# Reviewing a minibinder against a phage T4 protein

The surface this binder covers combines loops rich in aromatic residues, exposed backbone and a helical face of mixed polar and hydrophobic character. It belongs to the uncharacterized 17.5 kDa protein in the tk-vs intergenic region of Enterobacteria phage T4.

Target sequence: MIVKYIKGDIVALFAEGKNIAHGCNCFHTMGSGVAGQLTKAFPKILEADKLQTEWGDVTKLGSYSVYEKYFRTHKAYCFNLYTQFQPGPNFEYSALMNCMLELNEFGENKLIKPTIYMPRIGAGIGKGNWDIIEGILDTYSSKLEIVIVDWEPLL

Starting minibinder, 88 residues: FFEGLPGEERDEGLRQQQEHRDYRAFLDEAEARLAAIGPDATDRQIRAIARRVAARVLARVPPRVRRVLLRKGIDFFRRLVAAPRRAR

Structure prediction before any mutation:
């Protein structure tokens, strides 16, 4: 379930060892938005997309690939959620719902509910309606703690 | 997007785009039929409608791909039927 909204930097959160998720297309491109910032800092996020999935494979829509980053005391996960087929303003609510079913299953397999930090997935370049997206995220995440991260530049 | 790709990637992308359009058409038609039943649609009714629509709308999709898309569609329809109304 969504437990709070914060202002922050999702790239910095992953660098600190937090689990994160972000929306992706199915064509191995992460050049803009949050995905672009993440892959600039962590190229292995895109590498995981390319190694675990086929370019343009429609069957990956509504699933995810994952990059596991090792830290001294634990590992952190970056979930590449396939929430749209093509790049651009092509967010799909059905894909996010399917992604959340799989991500919640990941949470169900953990002894402690994982906390996952996310931007407003689908509301930016994807042109999704955040009120609907928020409802999907909250409804299908009973085994997760979700923190929504609104970007705020450091002063 | 596909207009700027090399010839082989462009042709592959167009085929994949058609598979995705077929999937979207399958979702739209099956959702419309389930909406006519309403929130009391049973799992058996959901599966029967999804399979019937997929047999027609996903007919040209390779069998392995079609099976995955059908499963994802059924998962979506089960949640759509049971879910609270979405904001418009």
């Amino acid at each position: 379930m969504i437990v709070k909204y914060i202002k922050g930097d999702i790239v910095a959160l992953f660098a600190e060892g937090k689990n994160i998720a972000h929306g992706c297309n199915c064509f191995h491109t992460m050049g803009s938005g949050v995905a672009g910032q993440l892959t600039k800092a962590f190229p292995k996020i895109l590498e995981a997309d390319k190694l675990q999935t086929e370019w343009g494979d429609v069957t990956k829509l509504g699933s995810y690939s994952v990059y596991e980053k090792y830290f001294r005391t634990h590992k952190a996960y970056c979930f590449n959620l396939y929430t749209q087929f093509q790049p651009g303003p092509n967010f799909e609510y059905s894909a996010l719902m399917n992604c959340m079913l799989e991500l919640n299953e990941f949470g169900e397999n953990k002894l402690i509910k994982p906390t996952i930090y996310m931007p407003r997935i689908g509301a930016g370049i994807g042109k999704g309606n955040w009120d609907i997206i928020e409802g999907i995220l909250d409804t299908y995440s009973s085994k997760l703690e979700i923190v929504i991260v609104d970007w705020e530049p450091l002063l | 997007f596909f207009e700027g790709l090399p010839g082989e990637e462009r042709d592959e992308g167009l085929r994949q785009q058609q598979e995705h359009r077929d999937y979207r058409a399958f979702l739209d038609e099956a959702e419309a039929r389930l909406a006519a039943i309403g929130p009391d649609a049973t799992d058996r009714q959901i599966r029967a409608i999804a399979r019937r629509v997929a047999a027609r709308v996903l007919a040209r999709v390779p069998p392995r791909v079609r099976r995955v898309l059908l499963r994802k569609g059924i998962d979506f329809f089960r949640r759509l039927v049971a879910a609270p109304r979405r904001a418009r």

The binder's N-terminal loop lies against target F27, W55, Q86 and P87. Its helix 1 runs past target G56, V58, F85 and E92, while helix 3 reaches from target T59 and L61 to M97, N98 and Y140. All structures and binding outcomes here are predictions from modelling, not measurements.

Each step makes one or more swaps in the parent, the best design so far. Residues belong to the binder unless marked as the target's.

## 1. R24D

R24, on helix 1, forms a salt bridge with target E92 and a hydrogen bond with target S94. Swapping it for aspartate brings a large predicted loss, and the parent stays. D24 makes neither interaction and places a negative charge beside target E92, so repulsion is a likely cause.

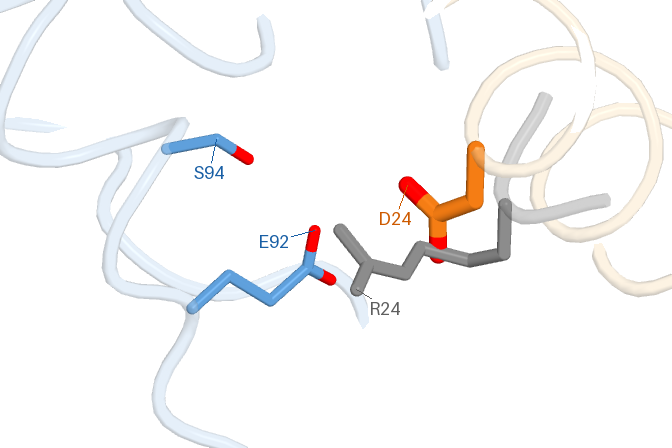
R24D beside target E92 and S94, with the old side chain gray, the new one orange and target residues blue. Here and below, any dashes link polar atoms that lie close in one sampled model; a bond that most other predictions lack is treated as absent in the text.

## 2. F2S+G13W+K72H

Loop residue F2 rests on target F27 and Q86, and G13 on helix 1 grazes target W55. On helix 3, K72 hydrogen-bonds to the backbone of target T59 and L61. The modelled interface holds level, so the swaps are not kept.

S2 loses steady contact, while W13 covers target F27 and W55, possibly compensating for the missing ring. H72 keeps the bond to target L61 but not to T59.

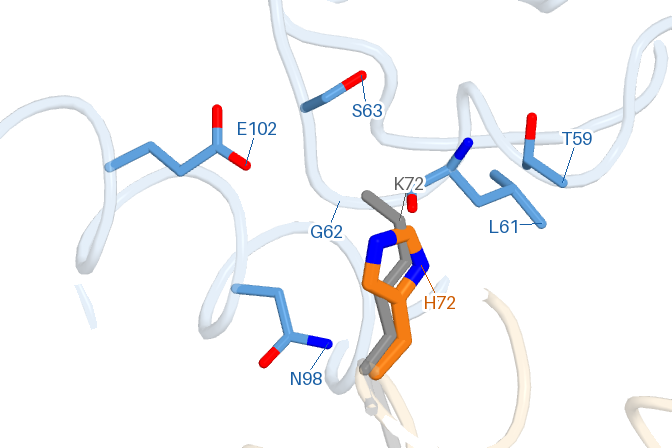
K72H among target T59, L61, G62, S63, N98 and E102.

## 3. Q16Y+H20L+L27Q

All three positions lie on helix 1. Q16 hydrogen-bonds to the backbone of target W55 and G56, H20 sits against target V58 and F85 while bonding to target E92, and L27 brushes target S94.

The variant is a far poorer predicted binder and is dropped. It has no reliable placement on the target, so its contacts cannot be read. Losing the polar groups of Q16 and H20 may matter, but no single swap can be blamed.

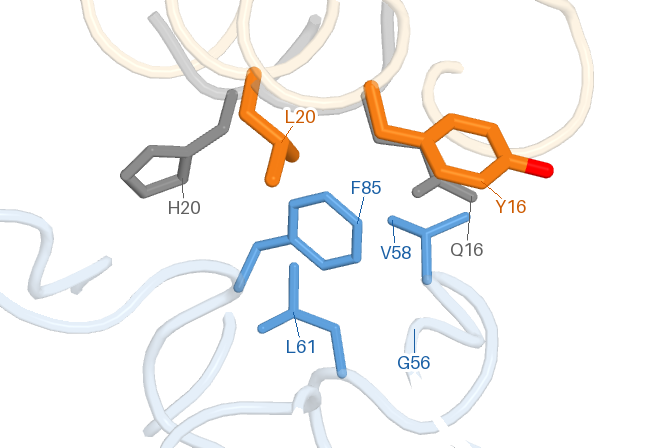
Q16Y and H20L near target G56, V58, L61 and F85, with the parent overlaid on the new pose.

## 4. F76Y

F76, on helix 3, lies against target S94 and M97. The tyrosine variant outperforms the parent in silico and takes its place. Y76 touches the same two residues. A hydroxyl may suit this partly polar patch, but no new hydrogen bond appears, and the contacts leave the gain unexplained.

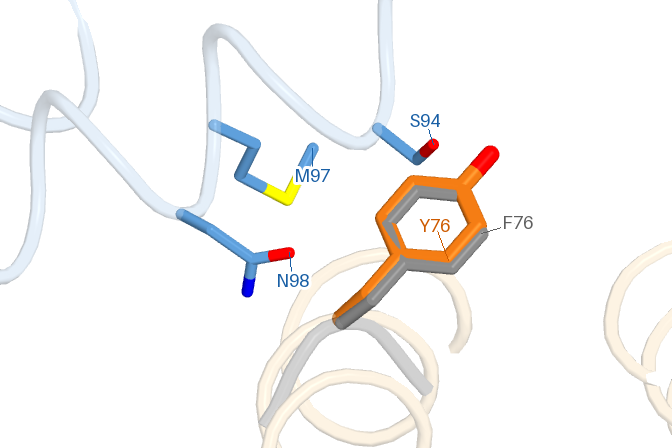
F76Y beside target S94, M97 and N98.

## 5. F1Y+Q17F

At the N-terminus, F1 contacts target F27 and P87, while Q17 on helix 1 hydrogen-bonds to target Q86. The modelled interface deteriorates, and the parent stands.

Y1 retains only target P87. F17 meets target F27, F85 and Q86 but cannot make the hydrogen bond, and L5 leaves target W55. The added ring may unsettle the binder's loop, though either swap could be responsible.

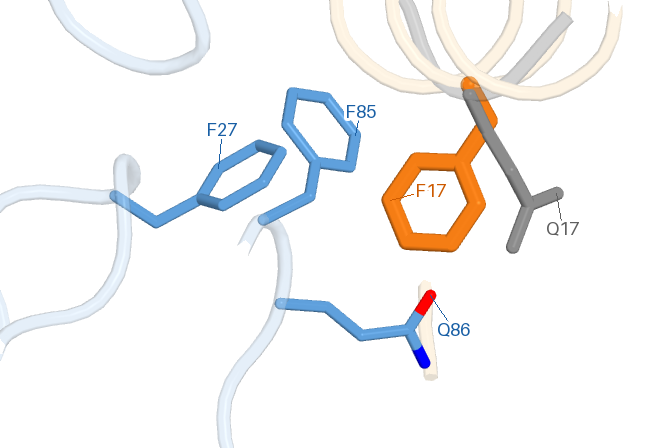
Q17F with target F27, F85 and Q86.

## 6. V65S+R79M

On helix 3, V65 touches target T59, and R79 stretches across target M97, L101 and Y140. The pair yields a slight predicted gain and is carried forward with Y76.

S65 hardly reaches target T59, which L69 now contacts. M79 lies on target M97 and Y140 and adds a hydrogen bond from its own backbone to the latter, while D75 meets target L101. Methionine plausibly suits this hydrophobic patch better than charged arginine, but the swaps are not tested apart.

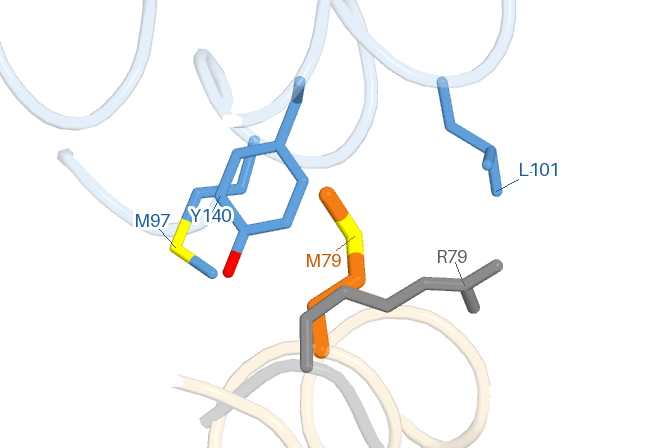
R79M against target M97, L101 and Y140.

## 7. Q17A+R47E

Q17 bonds to target Q86, whereas R47, on helix 2, has no lasting target contact. Predicted binding is essentially unchanged, and neither swap is adopted. A17 only skims target F85, and E47 stays off the interface. The bond to target Q86 therefore looks dispensable.

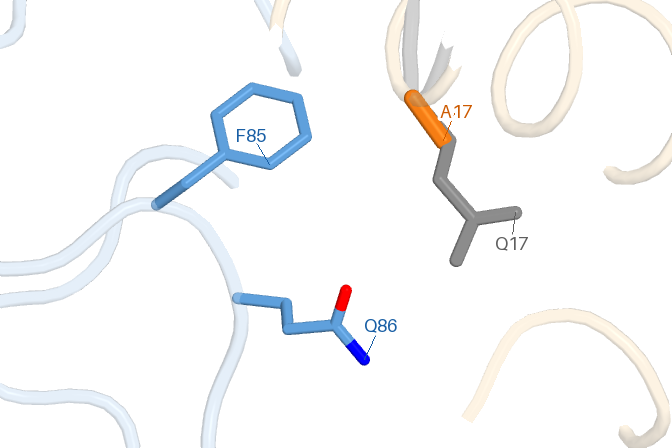
Q17A near target F85 and Q86.

## 8. R24Q

This step puts a neutral amide where R24 pairs with target E92 and bonds to target S94. The variant matches the parent in silico and does not replace it. Q24 still hydrogen-bonds to target E92. The salt bridge thus seems optional, which supports repulsion as the cause of the loss in step 1.

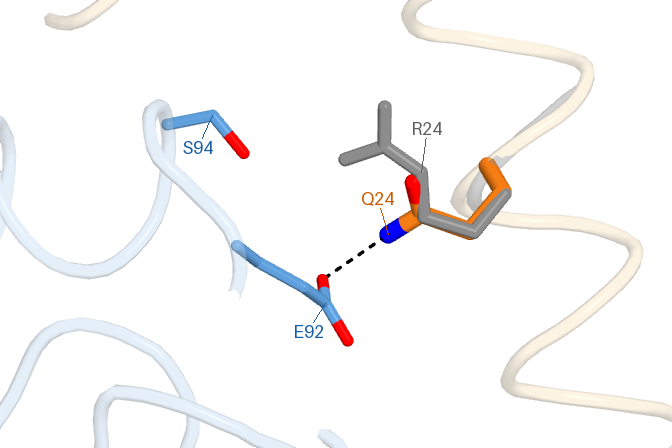
R24Q beside target E92 and S94.

## 9. F1M+Q17E+K72R

F1 rests on target F27 and P87, Q17 bonds to target Q86, and K72 holds the backbone of target T59 and L61. There is no clear predicted gain or loss, so the parent remains.

All three replacements preserve these contacts. R72 also lies against target G62 and N98 and forms a salt bridge with target E102. Hydrogen bonds lost at R24 and M79 may offset those additions.

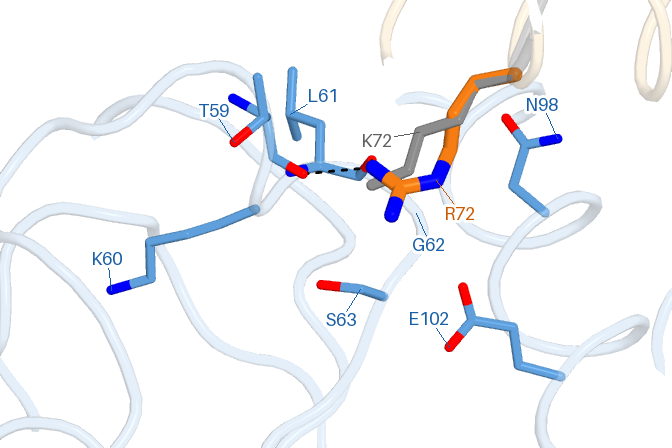
K72R among target T59 through S63, N98 and E102.

## 10. Q17E

Here Q17, the partner of target Q86, becomes glutamate with no other swap. The variant is a comparable predicted binder and is set aside. E17 makes only glancing contact with target F85 and Q86, again suggesting that little depends on the hydrogen bond.

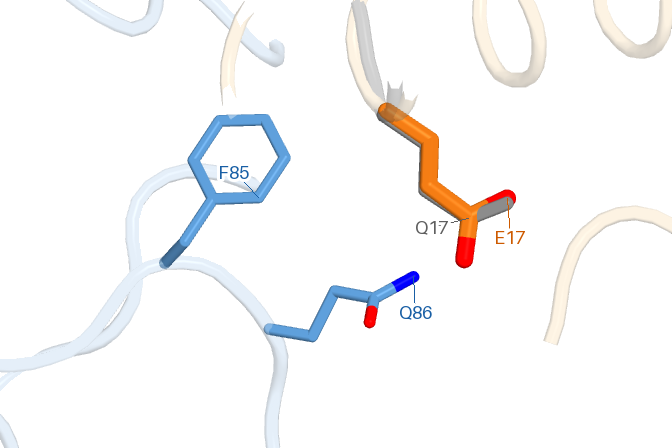
Q17E near target F85 and Q86.

## 11. R24H+V68T

R24 engages target E92 and S94, and V68 on helix 3 leans on target T59. The modelled interface neither improves nor deteriorates appreciably, leaving the parent in place. H24 touches and hydrogen-bonds to target E92, consistent with a neutral donor being enough. T68, similar in shape to valine, keeps the contact with target T59.

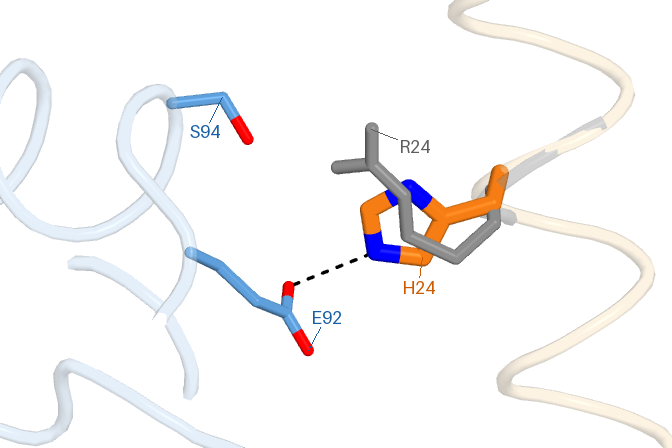
R24H beside target E92 and S94.

## 12. V57A

V57 sits on helix 2, without a steady partner on the target. Trimming it to alanine leaves predicted binding about level, and valine is retained. A57 makes no steady contact either, probably because the position is too far from the target.

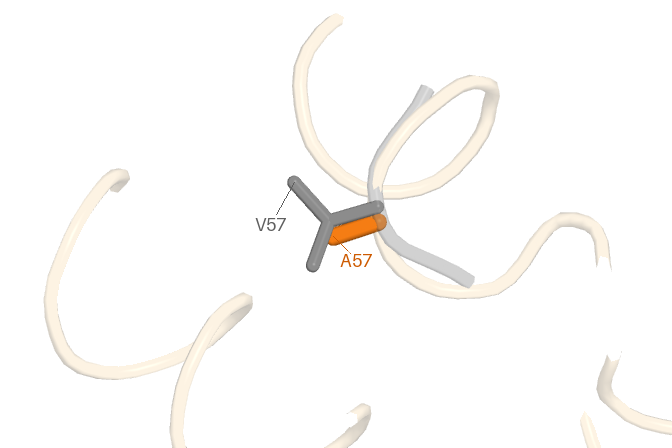
V57A, with no target residue near enough to draw.

## 13. Q17N+D75Q

Q17 bonds to target Q86, and D75 on helix 3 contacts target L101. In silico the variant performs much like the parent, which stays. The shorter N17 only brushes target F85 and Q86. Q75 still meets target L101, a contact that apparently needs no negative charge.

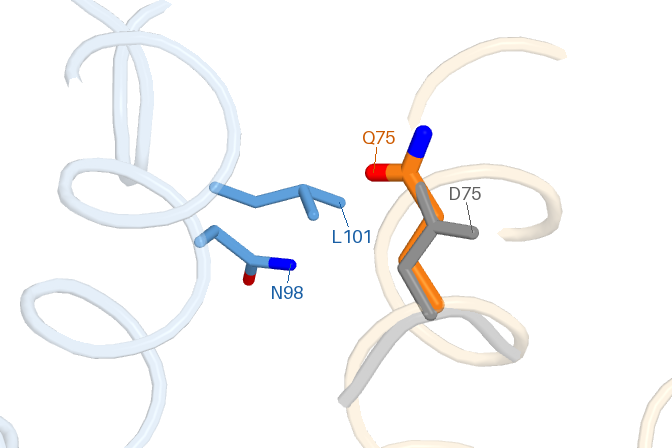
D75Q beside target N98 and L101.

## 14. A83D

A83, in the loop after helix 3, just reaches target Y140. Aspartate makes a similar predicted binder and is not carried forward. D83 hydrogen-bonds to target Y140, and R85 to the backbone of target G135, but L80 leaves target M97. Such peripheral bonds may add little because they compete with water.

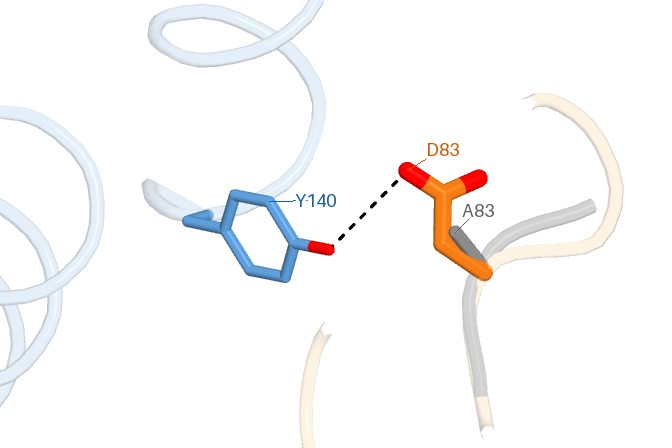
A83D next to target Y140.

## 15. F1L+E19Y+R24Q

F1 covers target F27 and P87, E19 on helix 1 grazes target V58, and R24 engages target E92 and S94. The modelled interface improves slightly, making this variant the parent.

L1 keeps both contacts and adds target Q86, while Y19 and Q24 scarcely touch target V58 and E92, respectively. F2 shifts from target Q86 to W55, and Q16 trades a backbone partner, target W55, for target V58. Since R24Q alone is neutral, the gain may come from the other swaps or from the combination resettling this region.

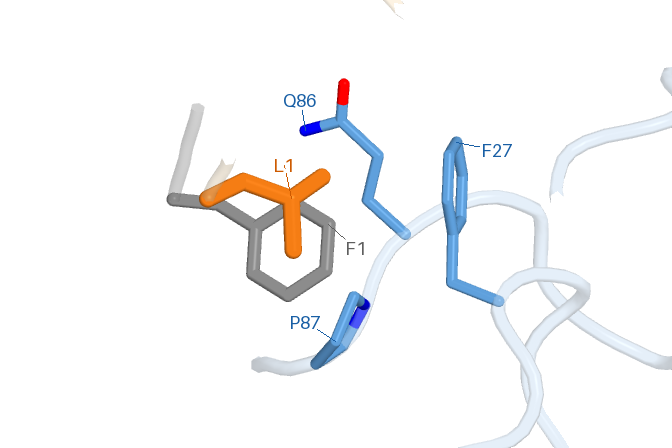
F1L with target F27, Q86 and P87.

## 16. H20Q+K72H+Y76L

H20 contacts target V58, F85 and E92, K72 links to target T59, L61 and N98, and Y76 lies on target S94 and M97. The variant underperforms in silico by a wide margin and is discarded.

Its placement is too uncertain to assign contacts. K72H is tolerated among the swaps of step 2, so suspicion falls more on the rings removed at 20 and 76, though the effects cannot be separated.

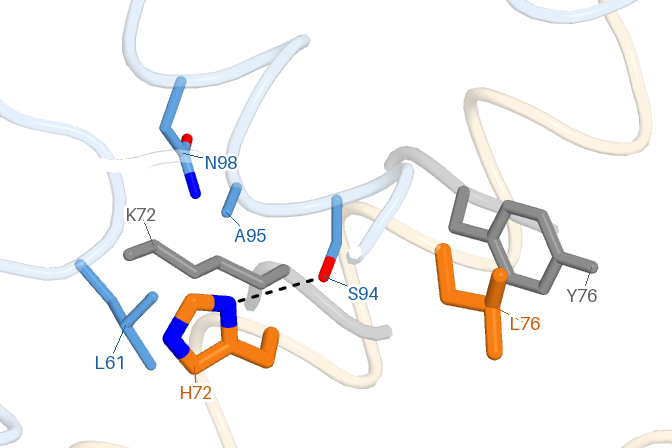
K72H and Y76L near target L61, S94, A95 and N98, with the parent overlaid on the new pose.

## 17. V68Y+K72S+M79S

Along helix 3, V68 touches target T59, K72 bonds to the backbone of target T59 and L61, and M79 covers target M97 and Y140. The result is a predicted loss, and the parent is kept.

Y68 and S79 retain their partners, but S72 keeps only its backbone bond to target N98. D75 and L80 also lose target L101 and M97, respectively. Serine is probably too short at 72, although the changes in bulk at 68 and 79 may contribute.

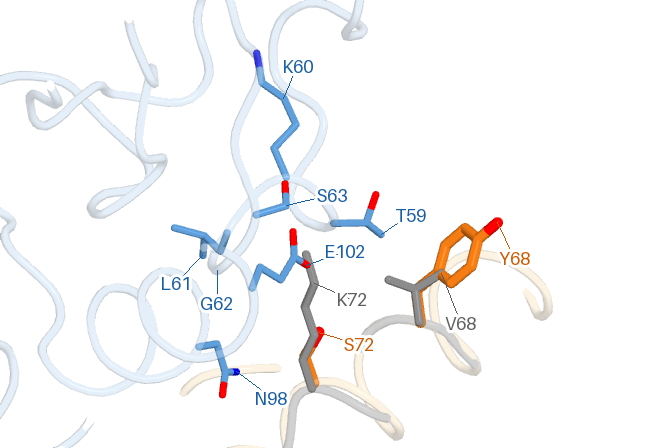
K72S and V68Y among target T59 through S63, N98 and E102.

## The resulting design and what the target wants

The best design comes from step 15 and carries F1L+E19Y+R24Q+V65S+F76Y+R79M. It is a far better predicted binder than the start, with a confidently modelled interface.

Final sequence: LFEGLPGEERDEGLRQQQYHRDYQAFLDEAEARLAAIGPDATDRQIRAIARRVAARVLARVPPRSRRVLLRKGIDYFRMLVAAPRRAR

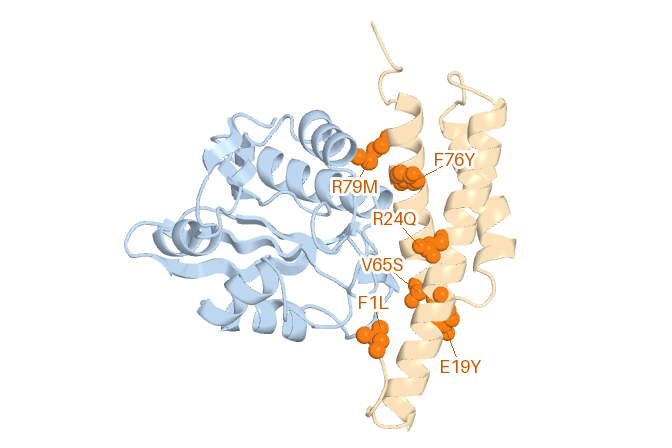
The whole final complex, with the target pale blue, the binder pale orange and side chains that differ from the start as orange spheres.

The predictions favor hydrophobic residues at binder positions 1, 2 and 5, over target F27, W55 and P87. On helix 1, they favor keeping Q16 against the target backbone and H20 between target V58, F85 and E92. On helix 3, they favor a hydrogen-bond donor at 72 long enough to reach the backbone of target L61, tyrosine at 76 over target S94 and M97, and, more tentatively, methionine at 79 beside target Y140. Of these preferences, only Y76 rests on an isolated swap.

Position 17 accepts small or polar side chains, and position 24 accepts arginine, glutamine or histidine. The predictions argue against aspartate at 24, beside target E92. They also disfavor the combinations that replace H20, pair tyrosine at 1 with phenylalanine at 17, or cut 72 and 79 to serine while enlarging 68.